Fitting an antibody to a cupin domain-containing protein

This site on a cupin domain-containing protein mixes oily and polar chemistry. Leucine, methionine and aromatic side chains favor burial, while nearby charged groups and backbone atoms need hydrogen-bond partners if water is displaced. An antibody Fv has to accommodate both. All structures and binding outcomes here come from computation, not experiment.

Target: MENKLCCLNLNDMACIPMLPGAKARFIHSKNMSLVYWDFEAGAGMTEHTHPHEQILNLLEGSFEMNVGGHTLRLEAGAVLVIPPHVPHSGKALTACRALDVFYPVREDFQNLQAEYELQVKGRG

Starting Fv: VH: EVQLQQSGPELEKPGASVKISCMASGYTSKYPGINWVKQSNGKSLEWIGNIHLEYGSKRYNQKFKDKATLTVDKSSSTAYMQLKSLTSEDSAVYYCARSPEDYPFPGPLLYWGQGTSVTVSS VL: DIVMTQSPATLSVTPGDRVSLSCRASQSVGFMLHWYQQKSHESPRLLIKYNSPSNIPSRFSGSGSGSDFTLSINSVEPEDVGVYYCQNTVGFPLTFGSGTKLEIK

The predicted pose of the binder on its target:
């Protein structure tokens, strides 16, 4: 999709089950990655770091974040900027939908997508 | 290429403390988290905790929170694990290990140190 | 904590055999399951990440998902002697299986 006009619809995209209770749709441009998350209540992400700057947009629900040693409770409409390398984790307090925006592109997510596709194909 | 070099074997008496080092070389601008793993009886593997080399943030397995203390010296890219109040149950090989920073969750342990043998005898 | 249960504890085989090593998680770990090989007097080595159904060398492959996983070796070679561990990375604490020792008869 590099350097080309592209129009996508989330309703036409398959979800990848990343963790129990958490699944994602991935969109990668040349320079950026977007991840649309669906979380069941109680689902979350363990603490991790990455070199990518992240902007978390909570679209629906209530979500608890731990970022750089601070605990934040987010409600729908919250926007959180996470600088590169800042440790963070999170837990959905209710069912949640979220959008993560990353710069630069998350090559690790591209790799995980490829590995998931191999697993579906090999199990299919 | 990332390499993890650990300090040498330790022989200690019950009740003593020991401090194991893990120096990361081949370091890049991406800052790795260093994980510590205990191997007992040459077989059983247990994750002790991890520490971020840049930020010093740390996590412990609850089982080890009163046994192990993780620290870091950013200037030398060296992580340390101190084990206190040693008993014979602490006799094991201790590894440091690293997963790539660019995974969104705890990742597989890609790089391993050579291990540090700790022997506690009376 | 997620308990990882491996079986058998020891597997004695002849070179060329096809073998399967089992790993079961006490709750679903999705595809976040990895395998390590540890040869005598060496550190563990990451063998298979994300339980991949294809690997290098190709004789190793992962199958299963969720809570039940299998590592397959389609033609055992003498250099495959060692202990094999599964591990989940769903969350903390990271947990390993008890290991399966692979021996040559």

Numbering is sequential along each chain. Antibody residues are marked heavy or light, and unmarked residues belong to the target. Each mutant is compared with the parent, the best design so far.

1. What does heavy K30M + P106Q do in CDR-H1 and CDR-H3? Result: The mutant is a poorer predicted binder. In the parent, heavy Lys30 rests against Pro51 and heavy Pro106 against Thr46. The mutant has no reliable modelled pose, so the loss cannot be traced to either the missing charge or the missing ring.

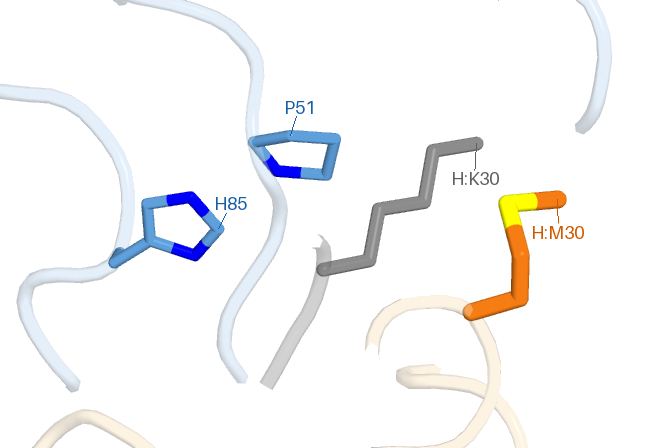
Heavy K30M near Pro51 and His85, overlaid on the parent's pose, with the old side chain gray, the new orange and target residues blue. Here and below, any dashes link polar atoms that lie close in one sampled model; the description keeps to bonds found in a majority of the models.

2. How does heavy S57T + light N51Y fare? Result: It is less likely to bind, by the model. Heavy Ser57 only grazes Pro87, as light Asn51 does Gln119. Both replacements add bulk at these margins, but no dependable pose shows whether crowding follows.

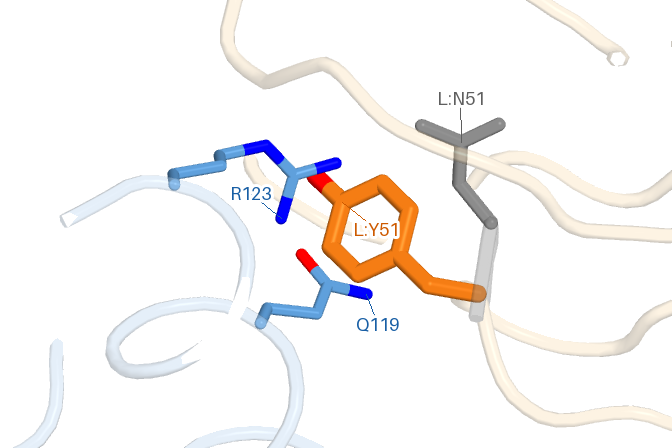
Light N51Y near Gln119 and Arg123, overlaid on the parent's pose.

3. What comes of heavy Y103S + light G30V? Result: A large predicted gain makes this the new parent. Light Val30 packs against Pro17, Leu19 and Pro20, where glycine had no lasting contact. Heavy Ser103 gives up the tyrosine's contact with Leu112 and brushes His48, Arg106, Asp108 and Phe109. The pose shifts: heavy Phe105 reaches Phe109 and Leu112, and heavy Arg59 hydrogen-bonds to the Glu47 backbone. Added nonpolar burial and a smaller residue in polar surroundings may both help.

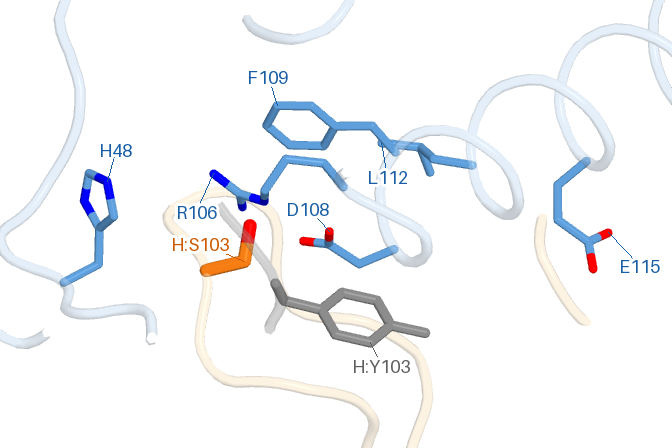
Heavy Y103S among His48, Arg106, Asp108, Phe109 and Leu112.

4. What is the effect of heavy H52Y + S103T? Result: The pair is computed to be strongly unfavorable. Heavy Thr103 gains a hydrogen bond to Asp108, while heavy position 52 has no steady contact before or after. Heavy Pro104 loses Met45 and heavy Phe105 loses Leu112, suggesting that the new bond cannot offset poorer CDR-H3 packing.

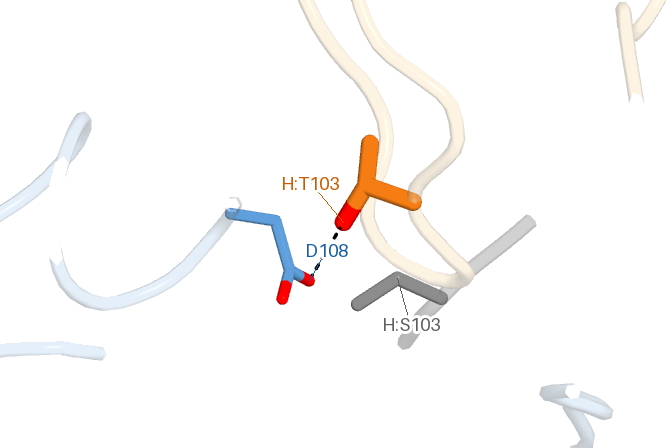
Heavy S103T beside Asp108, with the parent overlaid on the mutant's pose.

5. How does heavy H52Y + light V90L compare? Result: It is far inferior by the score. Light Val90, in CDR-L3, lies against Leu19 in the parent, and the mutant's placement is uncertain. Two large predicted losses now share heavy Tyr52, which casts suspicion on it without isolating it.

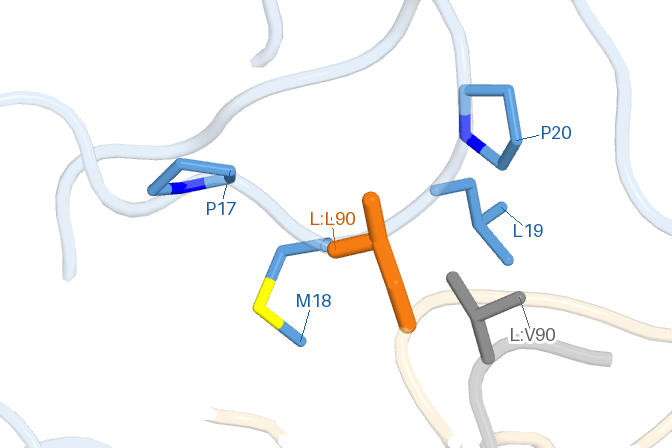
Light V90L near Met18, Leu19 and Pro20.

6. What happens with light V90Y + F92L in CDR-L3? Result: Binding is much less likely, by the model. A bulky tyrosine replaces the valine against Leu19, and leucine replaces a ring that skims Thr46. Tyrosine may be too large here, though no trustworthy pose confirms that.

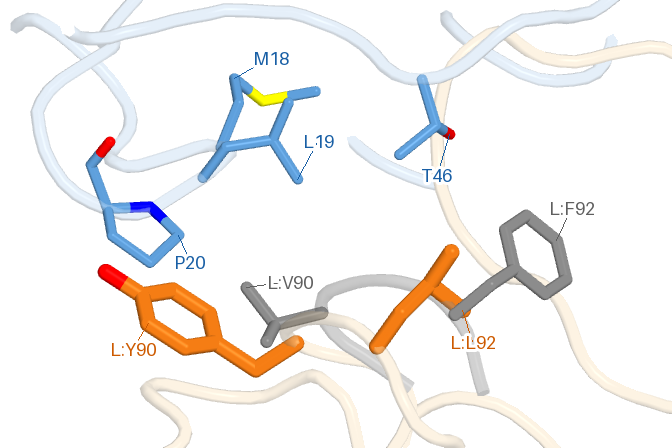
Light V90Y + F92L near Leu19, Pro20 and Thr46.

7. Where does heavy E101G + S103T lead? Result: Predicted binding is about unchanged, and the parent stays. Heavy Gly101 drops faint contacts with Pro51 and Asp108, while heavy Thr103 meets His48 and hydrogen-bonds to the Thr49 backbone. Heavy Pro104 loses Met45 and heavy Phe105 loses Trp37, so gains and losses may cancel.

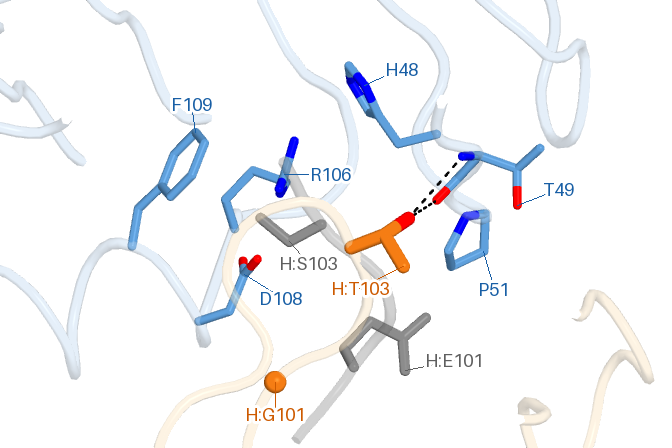
Heavy E101G + S103T near His48, Thr49, Pro51 and Asp108.

8. What does heavy Y55H + S57L do in CDR-H2? Result: It brings a large predicted loss. Both new side chains settle against Thr49, and heavy position 55 leaves His85. Elsewhere, heavy Phe105 loses Met45, light Met32 loses Met18 and light Lys49 loses its packing on Glu115. The local contacts seem to come at the expense of the wider fit.

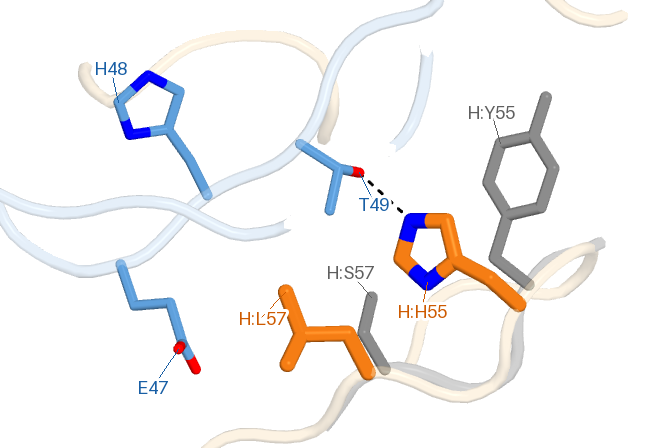
Heavy Y55H + S57L near Glu47, His48 and Thr49, with the parent overlaid on the mutant's pose.

9. How does heavy S103T + light V30W fare? Result: The mutant is a much poorer predicted binder, with no convincing pose. Light Val30 fits against Pro17, Leu19 and Pro20, where tryptophan may lack room. Heavy Thr103 has already appeared without a predicted penalty, making the tryptophan the likelier cause.

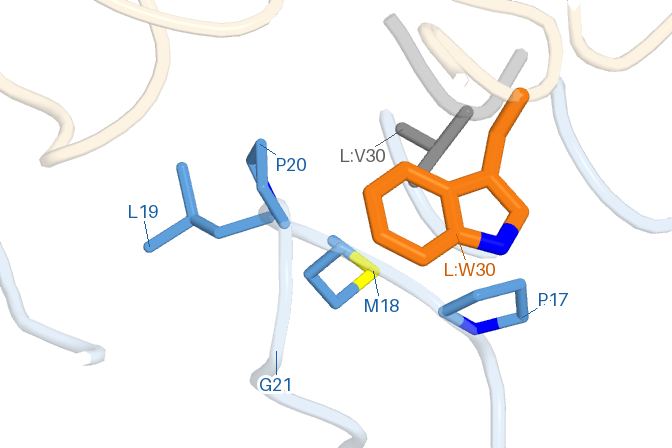
Light V30W near Pro17, Leu19 and Pro20.

10. What follows from heavy Y55N + D102S? Result: The mutant is about level by the score and is not kept. Heavy Asn55 gives up His85, heavy Ser102 loses the aspartate's hydrogen bonds to Thr49, and heavy Phe105 loses Met45. The contacts do not explain why this costs so little.

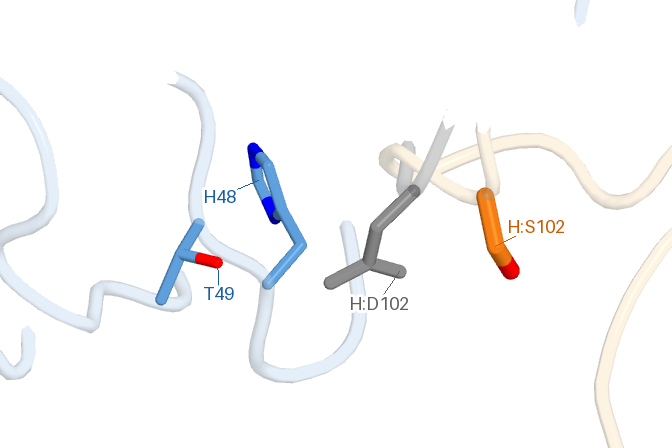
Heavy D102S near His48 and Thr49.

11. What comes of heavy R59N + light Y50N? Result: These substitutions are computed to be highly unfavorable. Heavy Arg59 reaches the Glu47 backbone, and light Tyr50 covers Leu112 and Glu115 on a target helix. Asparagine offers neither the reach nor the broad surface, which may be why no reliable pose emerges.

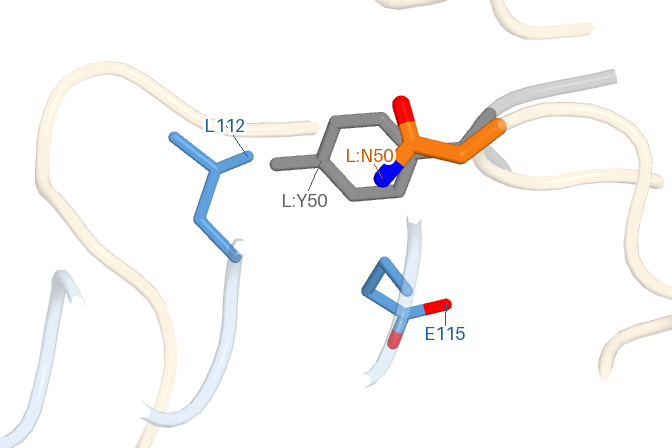
Light Y50N near Leu112 and Glu115, overlaid on the parent's pose.

12. What is the effect of heavy E101G + light F31W? Result: This is a better predicted binder and becomes the parent. Light Trp31 keeps the phenylalanine's contacts with Ile16, Leu112 and Tyr116, adds Pro17, Glu115 and Gln119, and hydrogen-bonds to the Pro17 backbone. Its larger ring, which carries an NH donor, suits this gap between strand and helix. Heavy Gly101 makes no steady contact, so tryptophan is the more plausible contributor, though it is not tested alone.

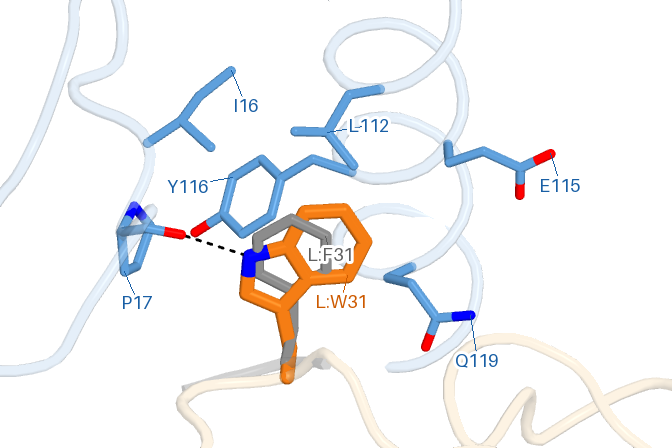
Light F31W among Ile16, Pro17, Leu112, Glu115, Tyr116 and Gln119.

13. How does heavy S103D + light N51M compare? Result: It is inferior by the score. Heavy Asp103 gains packing on His48 and a bond to the Thr49 backbone. However, light position 51 loses its backbone hydrogen bond to Arg123, and light Pro53 loses that residue too. Looser CDR-L2 contact, or a negative charge near Asp108, could be responsible.

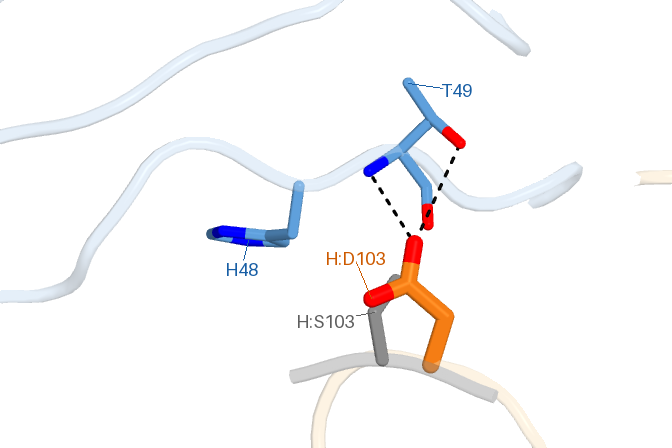
Heavy S103D near His48 and Thr49.

14. What happens with light V30W + Y50K? Result: A large predicted loss leaves the pose unresolved. Lysine removes the ring covering Leu112, Glu115 and Gln119, and tryptophan again replaces the valine against Pro17, Leu19 and Pro20. Either change could spoil the fit.

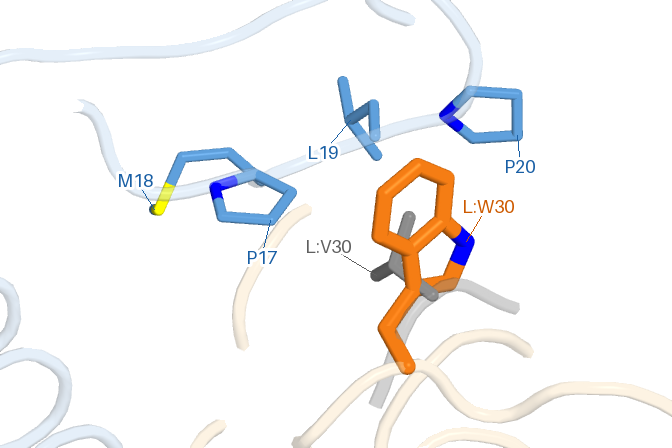
Light V30W near Pro17, Met18, Leu19 and Pro20.

15. Where does heavy D102G + light V90L lead? Result: The mutant is more likely to bind, by the model, and is carried forward. Light Leu90 extends the valine's Leu19 contact to Pro20. Heavy Asp102 has no steady contact in this parent, and with glycine there, the heavy Ser103 backbone hydrogen-bonds to Arg106 and Asp108, perhaps through added flexibility. The earlier predicted loss with light Leu90 may therefore reflect its partner, heavy Tyr52.

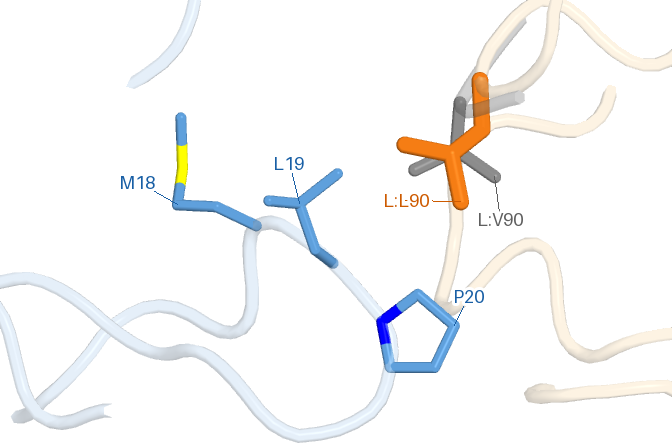
Light V90L near Met18, Leu19 and Pro20.

16. What does heavy S103T + light N51A do? Result: The pair is computed to be unfavorable. Heavy Thr103 loses the serine's hydrogen bonds to Thr49, Arg106 and Asp108, and light Ala51 drops slight contacts with Gln119 and Arg123. New contacts elsewhere, including heavy Arg59 with Thr46, apparently do not compensate. Threonine makes bonds here in earlier mutants, so its fit seems to depend on the surrounding loop.

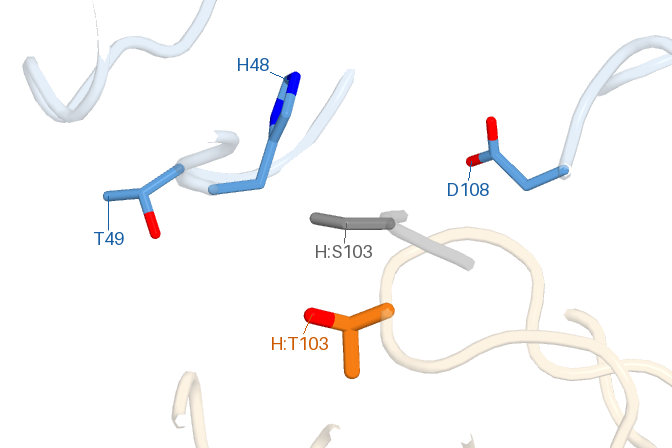
Heavy S103T near His48, Thr49 and Asp108.

17. How does heavy Y55F + P106G fare? Result: It is a far poorer predicted binder. Heavy position 55 moves from Pro51 to His85, and heavy position 106 has no steady contact either way. Yet heavy Ser103 loses bonds to Thr49 and Arg106, and heavy Phe105 loses Phe109. Proline may brace CDR-H3, although the substitutions are not separated.

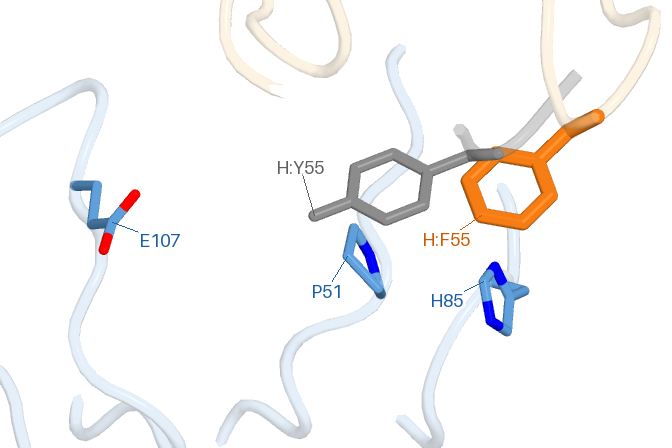
Heavy Y55F near Pro51, His85 and Glu107.

The best design is mutant 15, carrying heavy E101G + D102G + Y103S and light G30V + F31W + V90L. It is a far better predicted binder than the starting Fv, with a confidently modelled interface.

Final Fv: VH: EVQLQQSGPELEKPGASVKISCMASGYTSKYPGINWVKQSNGKSLEWIGNIHLEYGSKRYNQKFKDKATLTVDKSSSTAYMQLKSLTSEDSAVYYCARSPGGSPFPGPLLYWGQGTSVTVSS VL: DIVMTQSPATLSVTPGDRVSLSCRASQSVVWMLHWYQQKSHESPRLLIKYNSPSNIPSRFSGSGSGSDFTLSINSVEPEDVGVYYCQNTLGFPLTFGSGTKLEIK

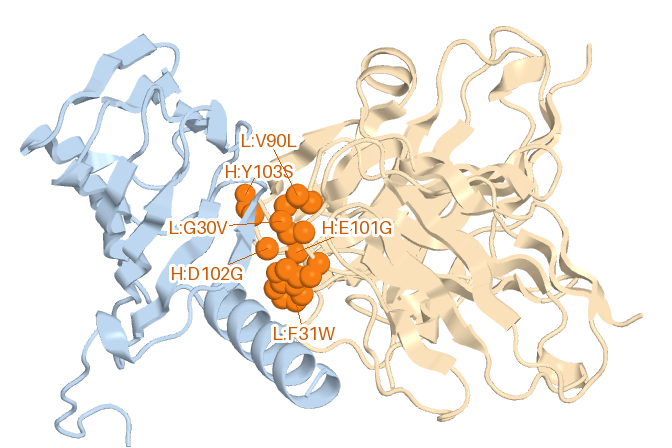
The final complex, with the target pale blue, the binder pale orange and side chains that differ from the start as orange spheres.

What does this target want from a binder? The predictions favor nonpolar coverage of its strand and helix. Aliphatic light Val30 and Leu90 cover Leu19 and Pro20, while heavy Phe105 and light Met32 bridge Met18 and Leu112. Aromatic light Trp31 and Tyr50 lie along Leu112, Glu115 and Gln119, with the tryptophan also bonding to the Pro17 backbone.

On the polar side, the predictions favor a small heavy Ser103, preceded by glycines, bonding to Thr49, Arg106 and Asp108. Long basic side chains complete the fit: heavy Arg59 reaches the Glu47 backbone, and light Lys49 forms a salt bridge with Glu115.

They disfavor mutants with tryptophan at light 30, tyrosine at light 90 or heavy 52, or replacements for light Tyr50, light Asn51 or heavy Pro106. Every substitution is tested in a pair, so these cautions remain inferences.